Student: The binder is an antibody Fv covering several loops and adjoining strands of a DUF7572 domain-containing protein from Rhodococcus.

The target is: MPTATRIGTDIGGYAGVAHHYRLSEPLDGHDLVVVFAVDMPGTQHDETVIVGAREDGSAHLMNRLPGSLVGWADHEKALALAGYNVVDAVPDEGTSVDV

The starting design is: VH: QVQLVQSGAEVKKPGASVKVSCKASGYTFTDYGMHWVRQAPGQGLEWIGYIDKDSDTTYYNQKFKNRVTMTRDTSTSTAYMELSRLRSEDTAVYYCARDDLDDDDDEEGMDIWGQGTTLTVSS VL: DIQMTQSPSSLSASVGDRVTITCKASQSELYEYLSSYNWYQQKPGKAPKLLIYAASNLQSGVPSRFSGSGSGTDFTLTISPVQAEDFATYYCQQMVLSVSTFGAGTKLELK

This is the structural model for those sequences.
Amino acid sequence: MPTATRIGTDIGGYAGVAHHYRLSEPLDGHDLVVVFAVDMPGTQHDETVIVGAREDGSAHLMNRLPGSLVGWADHEKALALAGYNVVDAVPDEGTSVDV
Amino acid sequence: QVQLVQSGAEVKKPGASVKVSCKASGYTFTDYGMHWVRQAPGQGLEWIGYIDKDSDTTYYNQKFKNRVTMTRDTSTSTAYMELSRLRSEDTAVYYCARDDLDDDDDEEGMDIWGQGTTLTVSS
Amino acid sequence: DIQMTQSPSSLSASVGDRVTITCKASQSELYEYLSSYNWYQQKPGKAPKLLIYAASNLQSGVPSRFSGSGSGTDFTLTISPVQAEDFATYYCQQMVLSVSTFGAGTKLELK
């Protein structure tokens, strides 16, 4: 199952809580994405959005990628809808990465 | 060869509704979203809303929420905008415009526009 | 709230002049990495025409005398040299995930 590894947490330049992920398999040609929640200005829809991103966290594509949804933000749910299992980049307590 | 052809001019009374059509040709209709934009006489451009290419999800300018409905019929390559409870202030030219977002870069714009549909709302 | 402040509202020029039109986006939590900035030309009785997309890229078929620049919230359209067919109204636009806001417009008139 493809994975999304979180490489940045609550990064700047986006509305709300935005996380930066590296994908094990490309999503519509993107190896990197940002997922964020937004109250869309002028429309008053709450959305959870996946966009293509660069290594510095800036948006590469300003279109909603598969897994984006209308409604309350859940980063892991949006990525799961896109077909990815979210994993953390840094193991804690010295344990091995799950195999 | 790519074009958007809109329905003809409309004259309406306050309180009525209007439905404007926008027929696309020369491209794959389902690959692009559609915007609607209006322009009152002597005024600037005002965005009304957008219908998404993938999901038909609509995003409306809050000014028009509850009065506007955007739909499309992919079998006829036609987008529609309906505006209800018309007021004299709705007198304007109404444009459809293609959303060109089929690029992998940081690029989005309204690259193809319809010819405009004049709506006159008067008693 | 999204607002685009465009200046000047009108300006007069002669053929051969260099003109500059500016646009300033209001700051919001959504704009730093999510915004695309465009310029449109509109002649009386015609639909607008896309000139510049993504701040500085020329749309296909647009003459190189048009150029766009800017970053952050401050954007500029430059026409140099102005030609007779350039007398028109120009609009800036911000798009955020297809949600759009236009500037009020700048009318370029023959001096």

Tutor: All structures and binding effects here are computed, not measured. Numbering is sequential along each chain, without an antibody scheme. Binder residues carry VH or VL, and unlabelled residues are the target's. Each variant builds on the incumbent, the best design so far.

Student: What does VH E108I with VL L30Y/L97M/V99K do? VH E108 grazes M62 and VL L30 grazes A15. VL L97 sits against F36, M40, V49 and M62, and VL V99 against M40 and T43.

Tutor: Predicted affinity falls sharply, so the starting design stays. No reliable pose emerges. Burying lysine beside M40 may be costly, but no mutation is isolated.

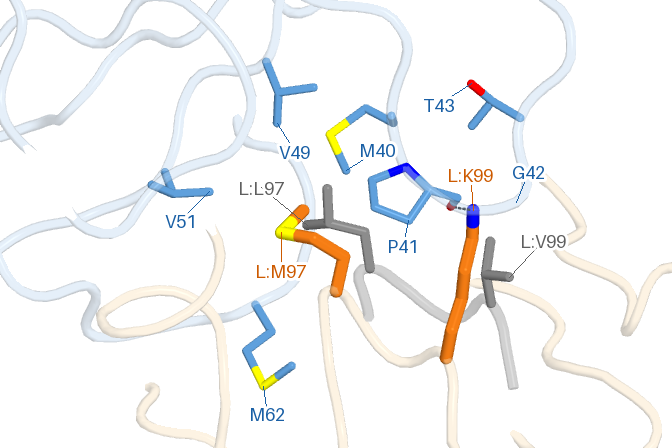
VL L97M/V99K is shown near target M40, T43, V49 and M62, with old side chains gray, new ones orange and target residues blue. Dashes in these pictures mark polar contacts in a single prediction; the text follows the consensus of the predictions, so the two can differ.

Student: And VH Y59K/D104N? The tyrosine lies against E47 and R64, hydrogen-bonding to both, while the aspartate brushes L61.

Tutor: The pair is predicted to impair binding severely and is dropped. The complex cannot be placed confidently. Lysine may forfeit the ring's packing and repel R64.

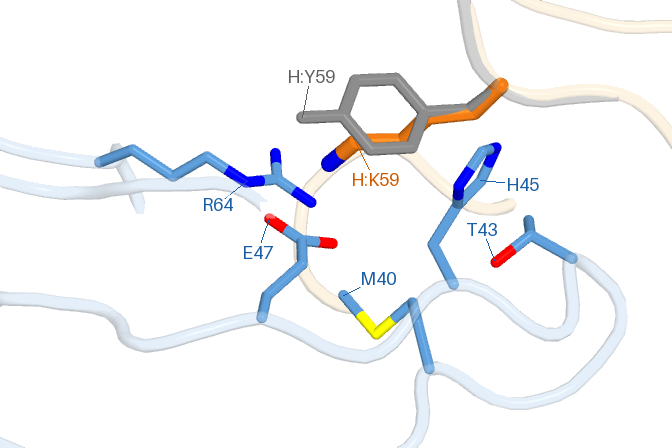
VH Y59K is overlaid on the earlier pose near target E47 and R64.

Student: What about VL S36W/L97Y? The serine skims M62, beside the leucine's hydrophobic patch.

Tutor: It is predicted to diminish binding greatly, leaving the incumbent in place. With no dependable pose, crowding by the larger rings is only a guess.

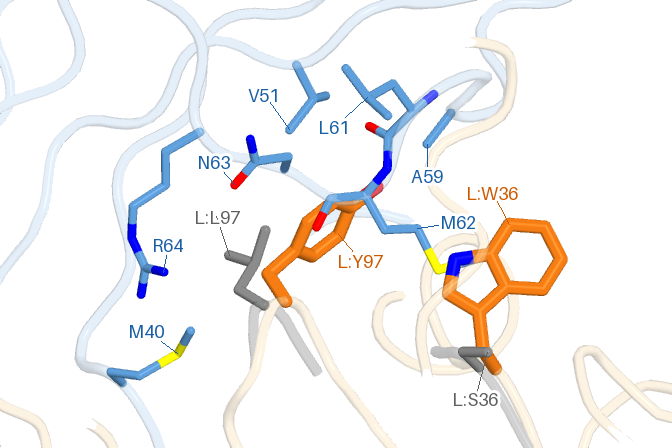
VL S36W/L97Y is overlaid on the earlier pose near target M40, L61, M62 and R64.

Student: How does VH G109A with VL E32K fare? The glycine has no stable target contact, and the glutamate rests on G13.

Tutor: Predicted affinity rises, and this becomes the incumbent. VL K32 still meets G13 and adds a backbone-to-backbone hydrogen bond there, while VH Q62 reaches T43. That bond needs no particular side chain, so the loop may simply sit better, though either mutation could contribute.

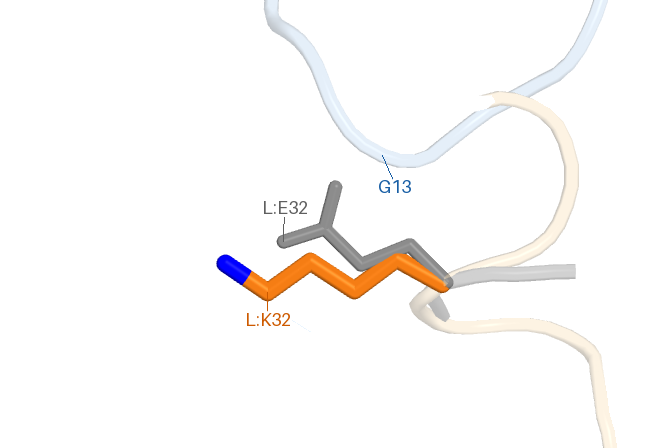
VL E32K is shown beside target G13.

Student: And VL E29Q/Y33W? The glutamate brushes G13 and Y14. The tyrosine covers G13, Y14, G57 and S58, its backbone bonded to that of G13.

Tutor: Predicted affinity is essentially unchanged, so the incumbent stays. VL W33 keeps the backbone bond, adds a hydrogen bond to G12 and trades G57 for A59, while VL Q29 grazes G13. This surface seems to accept either ring.

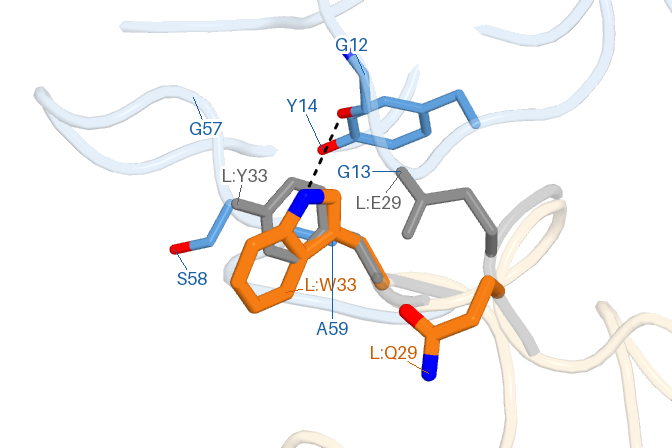
VL E29Q/Y33W is shown with target G12, G13, Y14, S58 and A59.

Student: What of VH D54S with VL L34W? The aspartate just reaches N63, and the leucine lies against Y14 and F36.

Tutor: This variant is predicted to impair binding and is discarded. VH S54 has no steady contact, VL W34 meets L61 instead, and VL L30 and VL Y31 let go of A15. Tryptophan may be too bulky for the leucine's niche, displacing CDR-L1.

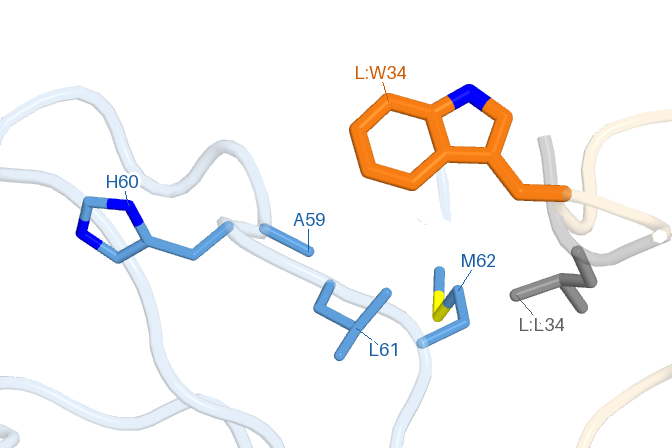
VL L34W is shown near target L61 and M62, with the old binder overlaid on the new pose.

Student: Consider VH D103A/E107S/E108F with VL L30K. In CDR-H3, the aspartate has no stable contact and both glutamates skim M62. VL L30 shares a backbone hydrogen bond with A15.

Tutor: Together they are predicted to boost binding, and all carry forward. VH F108 settles onto M62, VH A103 grazes L61, and the backbone of VL K30 bonds to Y14 instead. Shedding acidic groups and adding a ring plausibly suits this greasy surface, but the credit is shared.

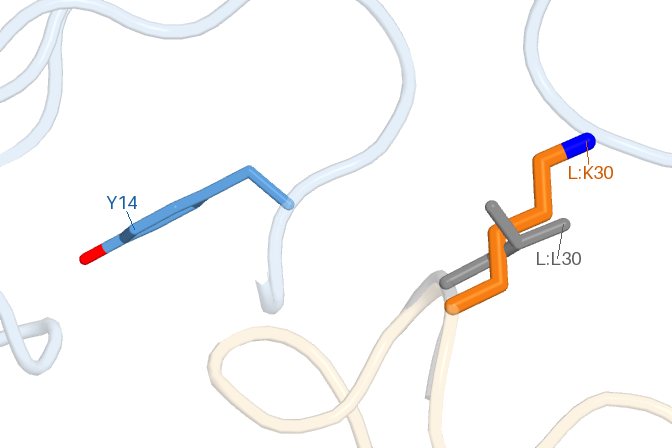
VL L30K is shown beside target Y14.

Student: And VL Y31S/V96Y? Both old side chains lean on P41, and the tyrosine also covers A15.

Tutor: Predicted affinity falls, so neither is kept. VL Y96 reaches A15 and M40, but VL S31 only brushes G13, and VH Y59 loses its hydrogen bond to E47. The new ring apparently fails to compensate.

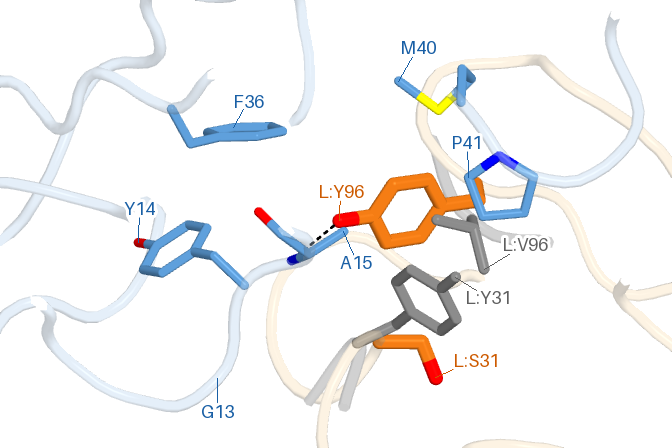
VL Y31S/V96Y is shown with target G13, A15, M40 and P41.

Student: What about VL Y31Q/Y33F? The first tyrosine touches A15 and P41, and the second spans G12, G13, Y14 and S58.

Tutor: Predicted affinity falls steeply, and the incumbent holds. VL Q31 hardly reaches P41, while VL F33 loses Y14, S58 and the G13 backbone bond. CDR-L1 probably loosens at both positions.

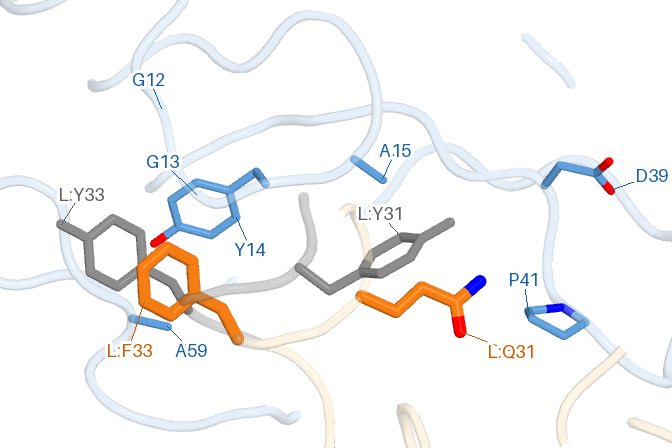
VL Y31Q/Y33F is shown with target G12, G13, Y14, A15 and P41.

Student: How about VH T57F with VL K32T? The threonine touches V70, and the lysine's backbone bonds to G13.

Tutor: The combination is predicted to diminish binding and is set aside. Both contacts persist and VL Y33 gains G57, so the contacts don't explain the loss.

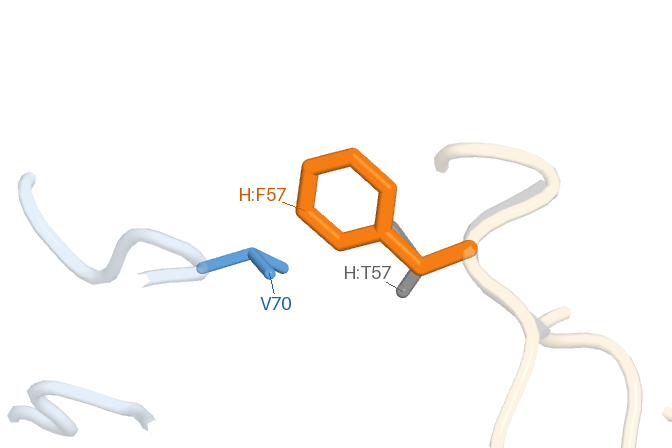
VH T57F is shown beside target V70.

Student: And VH D56I with VL L97F? The aspartate makes no lasting contact, while the leucine now touches M40 and M62.

Tutor: This is predicted to improve binding and becomes the incumbent. VL F97 keeps both methionines and extends to V49, V51 and R64, probably filling the hydrophobic patch more completely. VH I56 has no steady contact, but neighbouring VH T57 gains R64, so it may help indirectly.

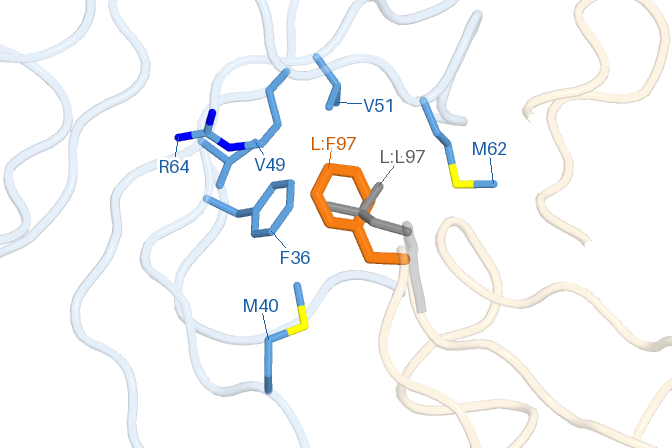
VL L97F is shown among target F36, M40, V49, V51, M62 and R64.

Student: What happens with VL Y33G/F97L? The tyrosine covers G12 through Y14 and S58, and the phenylalanine occupies that hydrophobic patch.

Tutor: It is predicted to impair binding heavily, so both rings stay. No trustworthy pose results. Earlier incumbents accommodate leucine, so I suspect the glycine, which removes a broad contact and makes the loop more flexible.

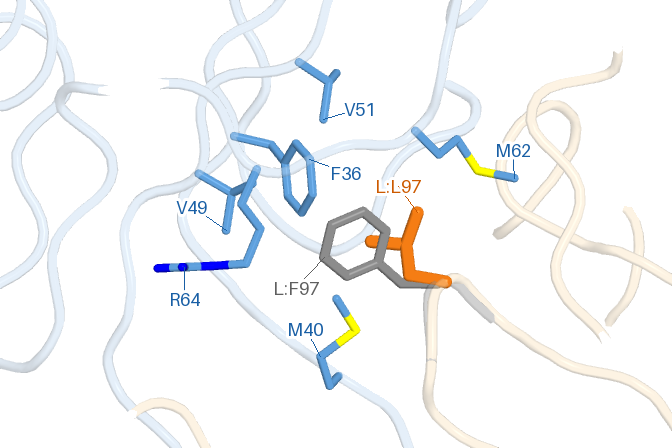
VL F97L is overlaid on the earlier pose near target F36, M40, V49 and M62.

Student: And VH T58L with VL S36Y? The threonine grazes H45, and the serine grazes M62.

Tutor: Predicted affinity falls a long way, and both are dropped. VL Y36 presses against M62, but VH L101 loses M62 and VH D106 loses its salt bridge to R54. The ring may push CDR-H3 aside, consistent with the variant carrying tryptophan there. VH L58 still only skims H45.

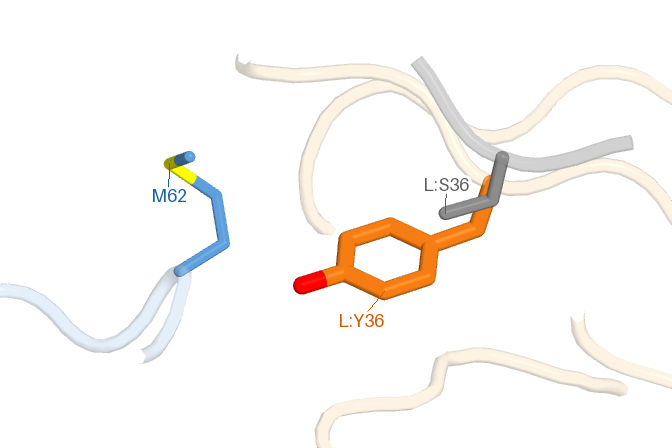
VL S36Y is shown beside target M62.

Student: What of VH K53S/T57L/A103F with VL Y31Q? VH K53 hydrogen-bonds to N63 and VH T57 to R64. VH A103 brushes L61, and VL Y31 covers A15 and P41.

Tutor: The set is predicted to diminish binding drastically and is rejected. Its pose is too uncertain to read. Every variant replacing VL Y31 fares worse, suggesting that ring matters, although it never changes alone.

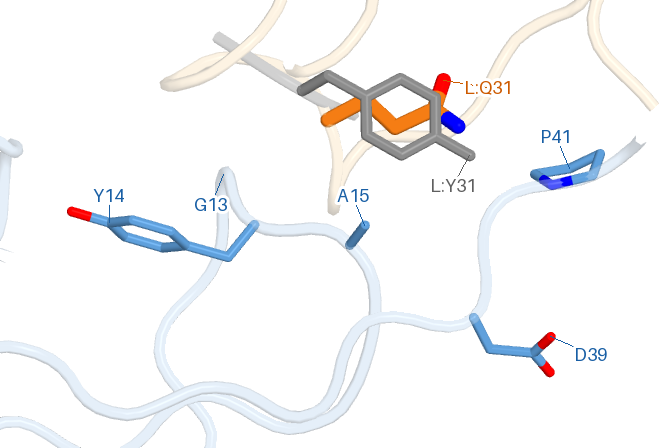
VL Y31Q is shown near target A15, D39 and P41.

Student: And VH T57V alone? The threonine lies against R64 and hydrogen-bonds to it.

Tutor: Predicted affinity rises, making this the incumbent. Valine gives up the hydrogen bond but nestles against E47 and R64, while VH I56 reaches V70. Swapping hydroxyl for methyl probably improves packing with little added bulk.

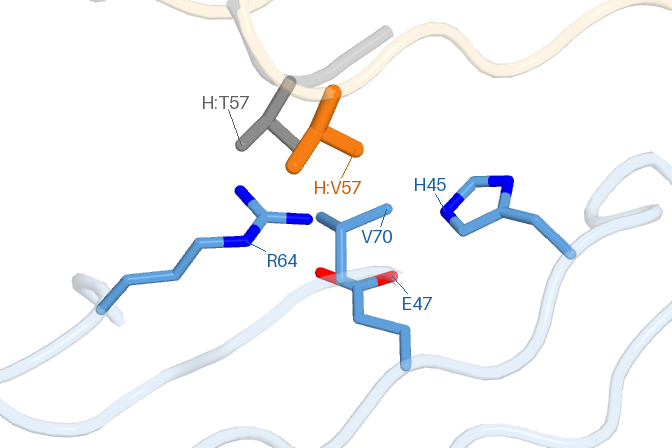
VH T57V is shown with target H45, E47, R64 and V70.

Student: What does VH V57D do, given that the valine rests on E47 and R64?

Tutor: It is predicted to impair binding, so valine stays. Aspartate touches V70 but brings its negative charge near E47, and VH I56 loses V70. Repulsion is the likely cause.

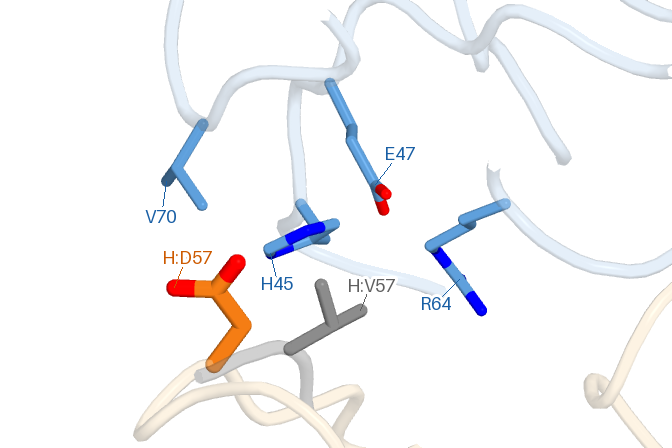
VH V57D is shown with target H45, E47, R64 and V70.

Student: Which design is best overall?

Tutor: The incumbent, with predicted affinity far above the start. It carries VH D56I/T57V/D103A/E107S/E108F/G109A and VL L30K/E32K/L97F.

Its sequence is: VH: QVQLVQSGAEVKKPGASVKVSCKASGYTFTDYGMHWVRQAPGQGLEWIGYIDKDSIVTYYNQKFKNRVTMTRDTSTSTAYMELSRLRSEDTAVYYCARDDLDADDDSFAMDIWGQGTTLTVSS VL: DIQMTQSPSSLSASVGDRVTITCKASQSEKYKYLSSYNWYQQKPGKAPKLLIYAASNLQSGVPSRFSGSGSGTDFTLTISPVQAEDFATYYCQQMVFSVSTFGAGTKLELK

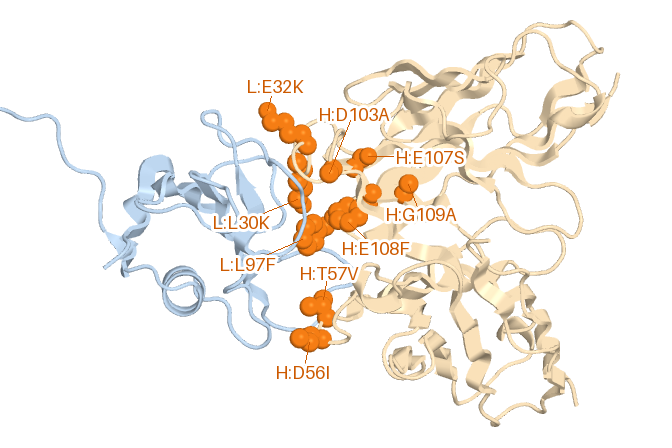
The final complex shows the target in pale blue, the binder in pale orange and side chains that differ from the start as orange spheres.

Student: So what does this target want from a binder?

Tutor: The predictions favor hydrophobic cover over F36, M40, V49 and M62, supplied by VL F97, VL L34, VL V99 and VH F108. Along G12 to A15, they favor tyrosine at VL 31, tyrosine or tryptophan at VL 33, and backbone hydrogen bonds to G13. Beside E47 and R64, they favor compact, nonpolar VH V57 and hydrogen-bonding VH Y59. VH D106 keeps its salt bridge to R54.

They disfavor an acid at VH 57, large rings at VL 34 or VL 36, and stripping away the interface tyrosines. Only valine and aspartate at VH 57 are tested singly, so the other preferences are inferred from combined mutations and modelled contacts.